Substitutions in a nanobody against a DUF7448 domain-containing protein

The target was a DUF7448 domain-containing protein: MEINKQDFEKVKDLLLYKKVIEWKEDYIILEDGTKVEVYCSDHDCCAWADGTFKNVELDAAITNVEYKVVKDNEWNEGRDTRESEAVLTLLHNQNVIAQNMVEADGGNGGYYYSVASLRIGNFELPILNA

The starting nanobody, numbered sequentially along its chain, was: QVQLVESGGGLVQSGDSLRLSCTASGRTDFIKYMGWYRQAPGKRRELVADIAYRGFAYYADSVKGRFTISRDNTKDTVYLQMNSLKPEDTAVYYCNATLWFEKESYWGKGTQVTVSS

Modelled complex:
């Protein structure tokens, strides 16, 4: 799912120039206490979505944010479903300081739906669907 | 870069239970899915069950309610509990791991499961 320019600028406004001070696989905490997470905000039946933080460096300020969709509702023959995959990347200059591996699937037979949403404090934005 | 070692296969009778395990080594911190495929003689290899890093499981229709997959991320190990085994479950069972950012998956060497009547 493509993020429009206005929504992405809001994401940047909420994240830029803040340090990551704590992390778990399902969230990070910024120096101002803001929680950042990616989670399943909506689904039907057996469909699921998730986001997992990896490669987190503490005490570096976020200077850029990137979002890349890697799979967009691609059919998986073995799992008999549609799959979407994306990566949210937080950078300090040219260095990756956090990544969130975002996933969504279409459930049994690909007949259902799921939505992964980015939540930054009180701001929430759908970022991937299947 | 990832090596998979299976254990737990064998010969059992119809109705018995069997538990497979598979441990990953190498570059395991990017494993997205771990799971089990099986291949009976003359048939295609088919996905039996797999489990995502955060615990979401998929099961083939033929094993739902009888097989349970689970995963211990601290040991990089996946388990397949196979209950109420039937002769049609007879196959070589292969451990499989899929990583984020990689197109190809990794395979174990397989373990034979044989279910006699």
């Amino acid at each position: 799912m493509e993020i429009n320019k206005q929504d992405f600028e809001k994401v940047k406004d909420l994240l830029l120039y803040k340090k990551v001070i704590e992390w778990k696989e399902d969230y990070i905490i910024l120096e101002d206490g803001t929680k950042v997470e990616v989670y399943c905000s909506d689904h039907d039946c057996c469909a699921w979505a998730d986001g997992t933080f990896k490669n987190v460096e503490l005490d570096a300020a976020i200077t850029n944010v990137e979002y890349k969709v890697v799979k967009d509702n691609e059919w998986n023959e073995g799992r008999d479903t549609r799959e979407s995959e994306a990566v949210l990347t937080l950078l300090h200059n040219q260095n990756v300081i956090a990544q969130n591996m975002v996933e969504a699937d279409g459930g049994n037979g690909g007949y259902y739906y799921s939505v992964a949403s980015l939540r930054i404090g009180n701001f929430e934005l759908p970022i991937l669907n299947a | 870069q990832v090596q998979l070692v299976e254990s737990g296969g064998g010969l059992v009778q119809s109705g018995d239970s069997l538990r497979l395990s598979c441990t990953a080594s190498g570059r395991t911190d990017f494993i997205k899915y771990m799971g089990w495929y099986r291949q009976a003689p003359g048939k295609r290899r088919e996905l039996v069950a797999d489990i995502a890093y955060r615990g979401f499981a998929y099961y083939a229709d033929s094993v739902k309610g009888r097989f349970t997959i689970s995963r211990d991320n601290t040991k990089d190990t996946v388990y397949l509990q196979m209950n109420s085994l039937k002769p049609e479950d007879t196959a070589v069972y292969y451990c499989n791991a899929t990583l984020w950012f990689e197109k190809e998956s990794y395979w174990g060497k397989g373990t034979q499961v044989t279910v006699s009547s």

All structures and outcomes here were computed, and none was confirmed by experiment.

1. Y58->N + F101->L left computed binding about level, and the starting design remained the parent sequence. In the binder's CDR2, N58 gave up the tyrosine's contact with target R79. In CDR3, L101 kept target V87 and traded M101 for V70, suggesting that this hydrophobic patch could accommodate leucine too.

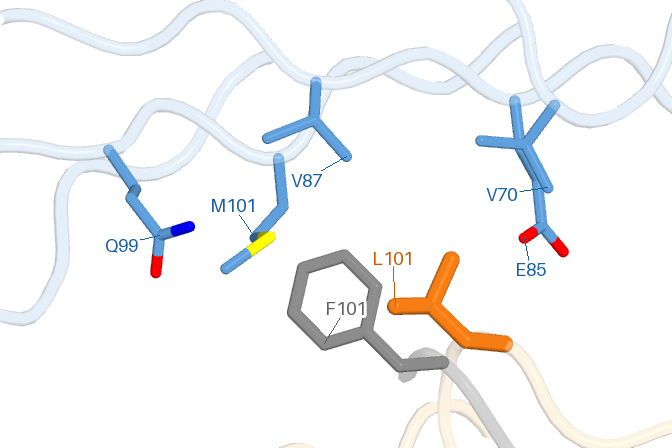
F101->L near target V70, V87 and M101, with the old side chain gray, the new one orange and target residues blue. In every panel, a dashed line is a polar contact in that particular model; the description keeps to bonds found in a majority of the models.

2. With D29->E + Y58->H, the modelled interaction got stronger, and both substitutions entered the parent sequence. E29, in CDR1, kept the backbone hydrogen bond to target K54, and H58 lay against target R79 as tyrosine had. Binder R54 gained a hydrogen bond to target T52, which may have helped, but neither substitution could be credited alone.

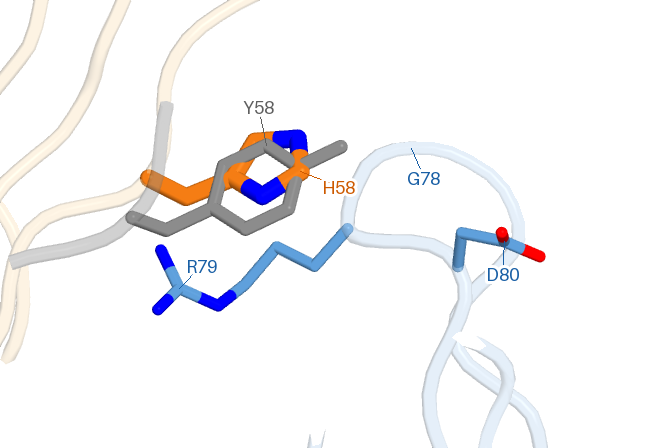
Y58->H beside target G78, R79 and D80.

3. A52->V + Y53->H + R54->N sent computed binding down sharply, leaving no reliable placement for the nanobody. In the parent sequence, A52 had rested on target W48, Y53 had hydrogen-bonded to target E25 and K54, and R54 had formed a salt bridge with target D50. Changing all three probably dismantled this CDR2 network.

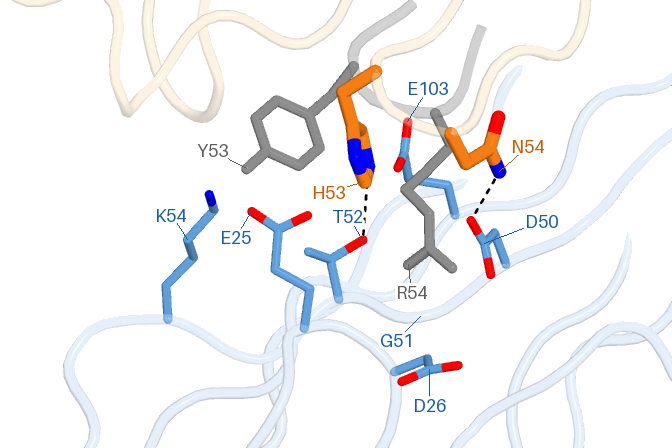
Y53->H + R54->N among target E25, D50, T52 and K54.

4. D50->E + A52->N + F101->I was expected to hurt badly, and the complex could not be modelled with confidence. The original residues had supplied a salt bridge to target R79 and nonpolar contacts with target W48, V87 and M101. Which change mattered most was unclear.

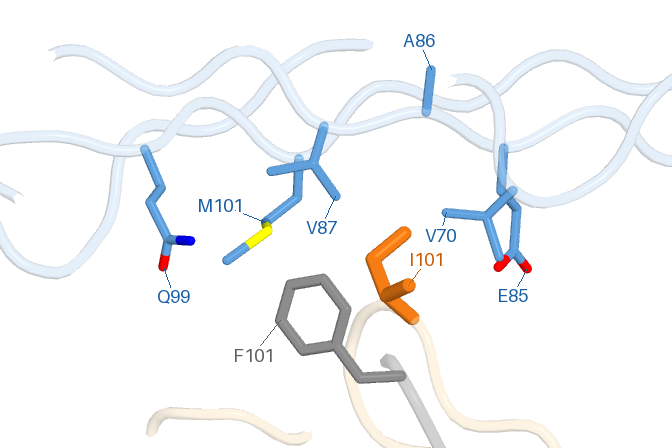
F101->I near target V70, V87 and M101.

5. F56->L alone made the modelled interaction far weaker, with no dependable bound structure. The CDR2 phenylalanine had leaned on target W48. Since leucine is also hydrophobic, the result suggested that this position needed a flat aromatic ring.

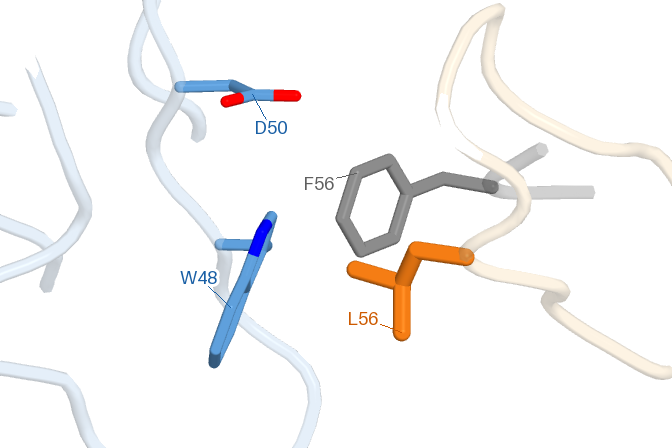
F56->L beside target W48 and D50.

6. After E29->F, computed binding went down. Phenylalanine preserved the backbone hydrogen bond to target K54 and added packing against target K54 and N55, so the contacts did not explain the loss.

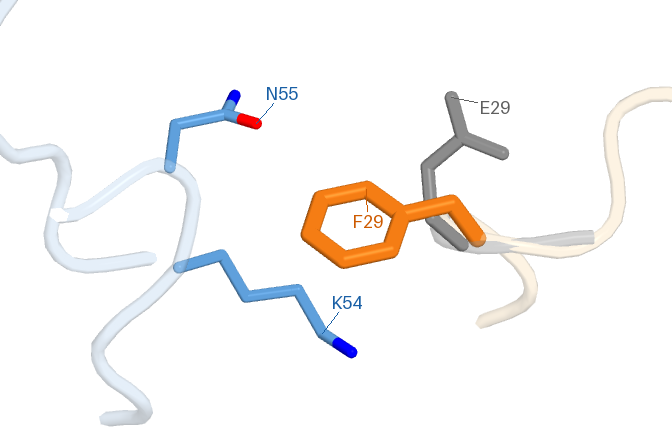
E29->F beside target K54 and N55.

7. F30->K + A52->W was expected to hurt greatly, and no trustworthy arrangement emerged. Binder F30 had nestled against target K54 and M101, where a lysine might meet charge repulsion. Tryptophan might also have overfilled the space that alanine occupied beside target W48. Either could have been responsible.

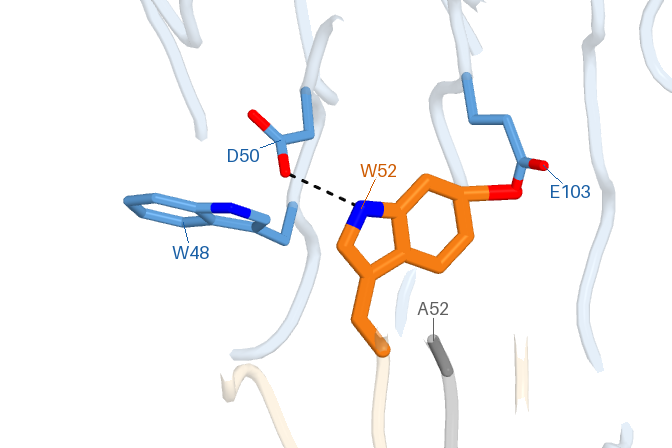
A52->W near target W48, D50 and E103.

8. D50->R weakened the modelled interaction. The binder's salt bridge to target R79 disappeared, and the nanobody docked differently, with R50 only grazing target C46, W48 and D105. A long, positive side chain here was probably hard to accommodate next to the target's arginine.

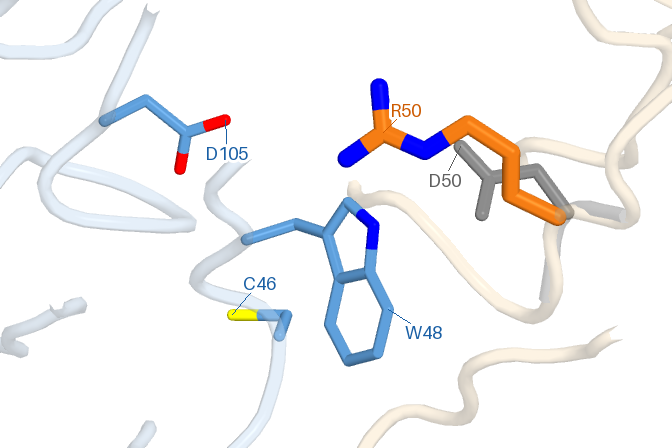
D50->R near target C46, W48 and D105, with the old binder laid onto the new pose.

9. Y33->S + D50->G lowered computed binding. Both original residues had engaged target R79, and neither small replacement reached it. The nanobody shifted, making new framework contacts with target R79, D80 and N108, while binder E29 and F30 came away from target K54. The new contacts apparently did not make up for the old.

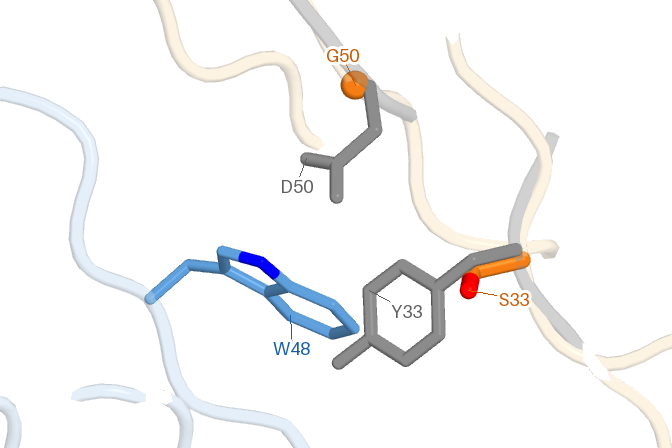
Y33->S + D50->G near target W48, with the old binder laid onto the new pose.

10. With Y33->T + F56->L, the modelled interaction got much weaker, and the binding geometry became uncertain. The variant removed the rings that had met target R79 and W48. F56->L had been comparably damaging alone, so little could be learned about threonine.

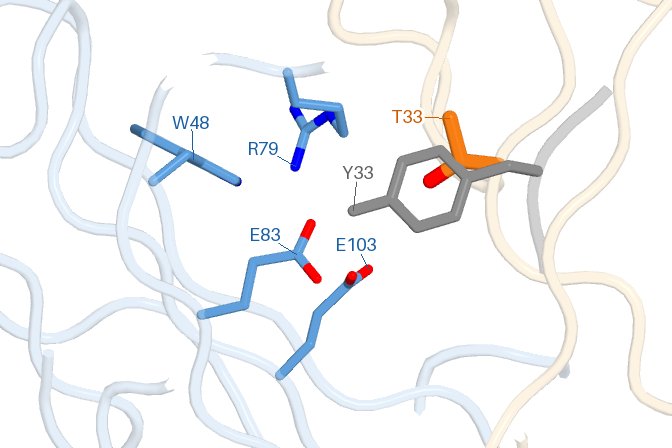
Y33->T near target W48, R79, E83 and E103.

11. F56->H raised computed binding greatly and joined the parent sequence. Histidine kept the contact with target W48 and added a hydrogen bond to target D50, while the binder's own D50 gained packing against target R79. Set beside phenylalanine and leucine, histidine seemed to offer both things this spot favored: an aromatic face for the tryptophan and a polar edge for the carboxylate.

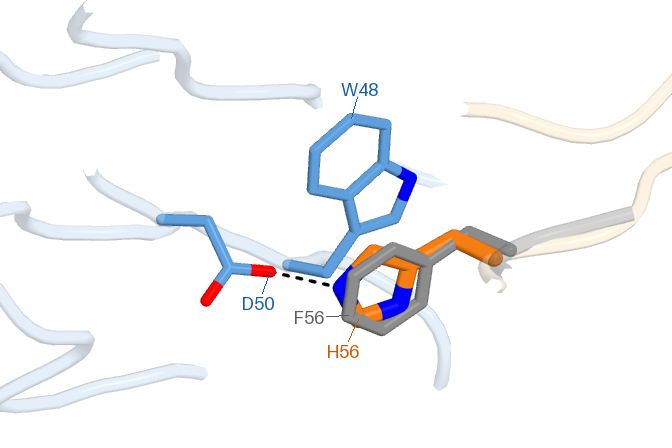
F56->H beside target W48 and D50.

12. E29->L + R54->K was expected to hurt. L29 retained the backbone bond to target K54. The new binder lysine formed salt bridges with target D26 and D50 but lacked arginine's hydrogen bond to target T52, and binder W100 lost touch with target K54. Extra charge pairs thus did not ensure a gain, though the cost could not be assigned to either substitution.

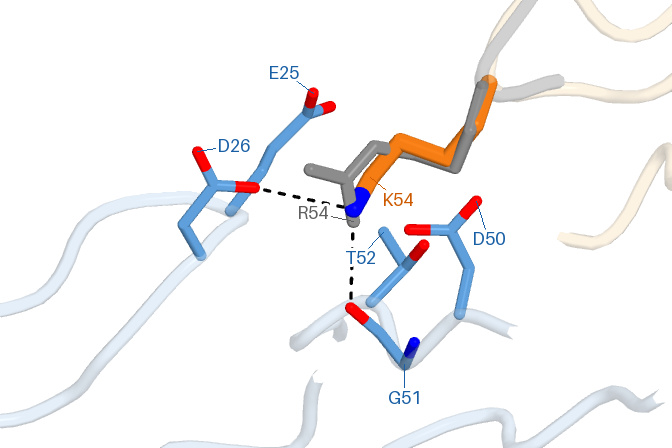
R54->K among target D26, D50, G51 and T52.

13. W100->Y made little difference to computed binding and was not kept. In CDR3, tyrosine still lay against target K54, M101 and E103, giving up target E85 but hydrogen-bonding to E103. Either aromatic residue appeared able to cover this mixed polar and nonpolar surface.

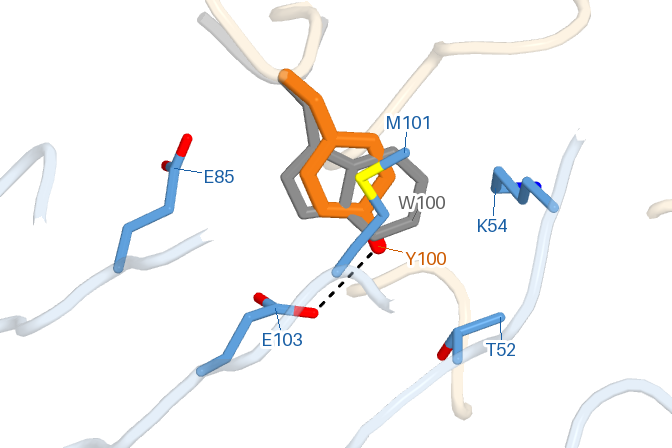
W100->Y among target K54, E85, M101 and E103.

14. Under F30->V + R54->N + W100->H, computed binding went down steeply. All three side chains shrank: V30 only brushed target M101, N54 bonded to target D50 but lost G51 and T52, and H100 bonded to target E85 but lost K54. Binder H56 also lost its hydrogen bond to target D50, so some of the damage may have been indirect.

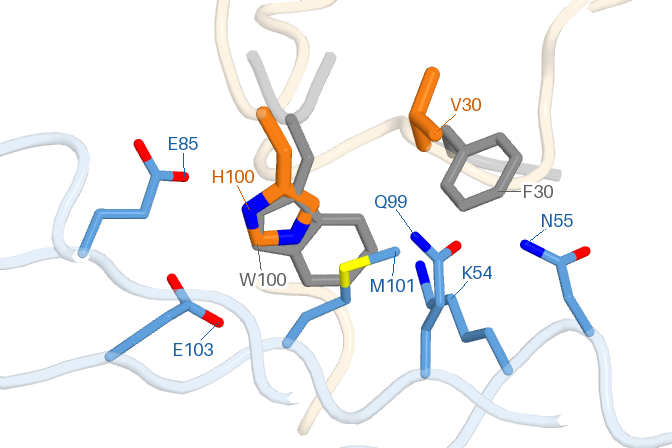
W100->H + F30->V near target K54, E85, M101 and E103.

15. Y33->R + D50->S + F101->L strengthened the modelled interaction, and all three passed into the parent sequence. R33 lay against target R79 despite their like charges, S50 gave up the salt bridge to that residue, and L101 kept target V87 and a backbone bond to target E85. These contacts did not readily explain the gain, although a new hydrogen bond from binder R54 to the backbone of target E25 may have contributed.

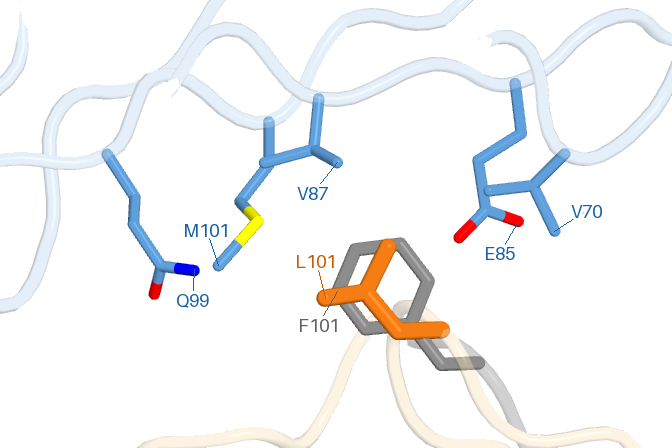
F101->L near target E85, V87 and M101.

16. E29->L + F30->Y + S50->D left the modelled interaction essentially unchanged, so the parent sequence stood. L29 made a backbone bond to target K54, Y30 hydrogen-bonded to target Q99 and touched M101, and binder D50 restored the salt bridge to target R79. Framework L47, however, came off target G78 and R79, perhaps offsetting those additions.

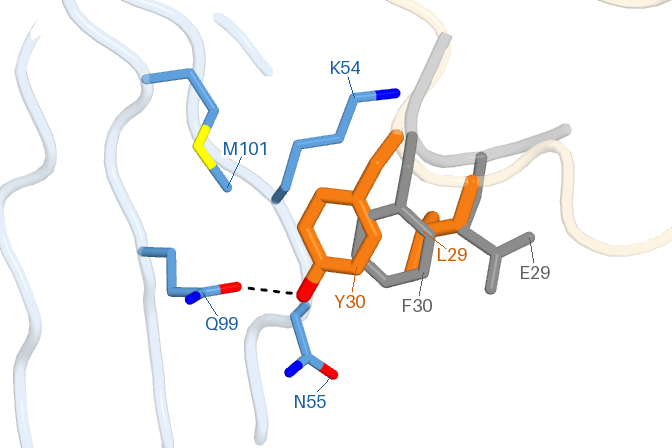
F30->Y + E29->L near target K54, N55, Q99 and M101.

17. E29->L + S50->D brought computed binding down. The salt bridge to target R79 returned, but L29 found no lasting partner and binder L47 lost target G78. This variant differed from the previous one only in lacking F30->Y, so tyrosine was expected to help in that background, possibly through target Q99 and M101.

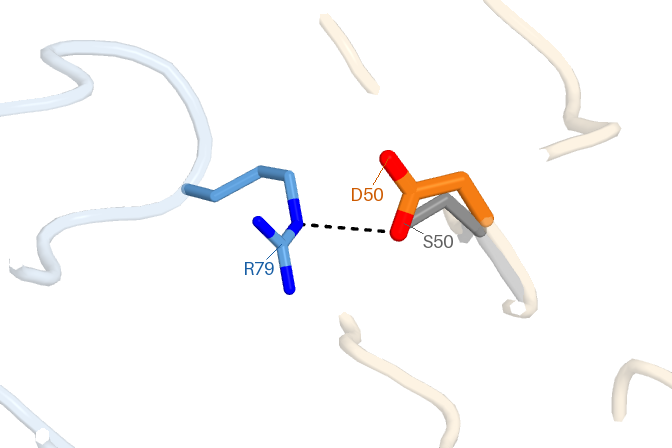
S50->D beside target R79.

18. F30->Y + R54->K was expected neither to help nor to hurt appreciably, and was not adopted. Y30 replaced packing against target N55 with a hydrogen bond and reached target M101. The lysine held target D26, D50 and G51 but lost arginine's hydrogen bonds to target E25 and T52. The effects may have cancelled, or both may have been small.

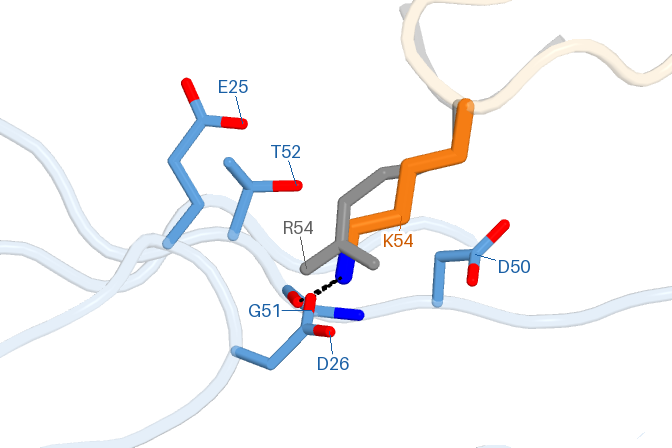
R54->K among target E25, D26, D50, G51 and T52.

The best design overall carried D29->E + Y33->R + D50->S + F56->H + Y58->H + F101->L, with a confidently modelled interface and far stronger computed binding than the start. Its sequence was: QVQLVESGGGLVQSGDSLRLSCTASGRTEFIKRMGWYRQAPGKRRELVASIAYRGHAHYADSVKGRFTISRDNTKDTVYLQMNSLKPEDTAVYYCNATLWLEKESYWGKGTQVTVSS

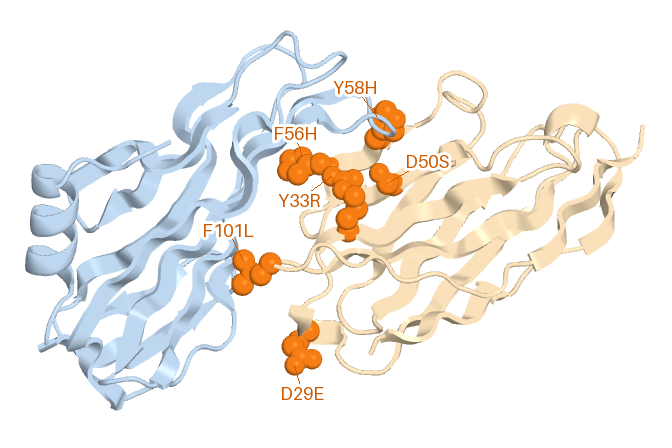
The whole final complex, with the target pale blue, the binder pale orange and side chains that differ from the start as orange spheres.

Taken together, the predictions favored a binder anchored through CDR2. The clearest preference was for histidine at binder position 56, resting on target W48 and hydrogen-bonding to target D50. Around it, the best design kept a small A52 against target W48, with Y53 and R54 supplying polar contacts around target E25, D26, G51 and T52, although these three were only changed in combinations.

Elsewhere, the favored design surrounded target R79 with binder R33, L47 and H58, and needed no salt bridge there. Binder K32, never varied, paired with target E85. In CDR3, the predictions accepted tryptophan or tyrosine at position 100 over target K54 and M101, and phenylalanine or leucine at 101 on target V87. The better variants also kept an aromatic residue at binder position 30.

The predictions disfavored leucine at binder position 56, arginine at 50 and phenylalanine at 29, each tested alone. They also went against combinations that enlarged A52, shortened R54 to asparagine, or made both 33 and 50 very small.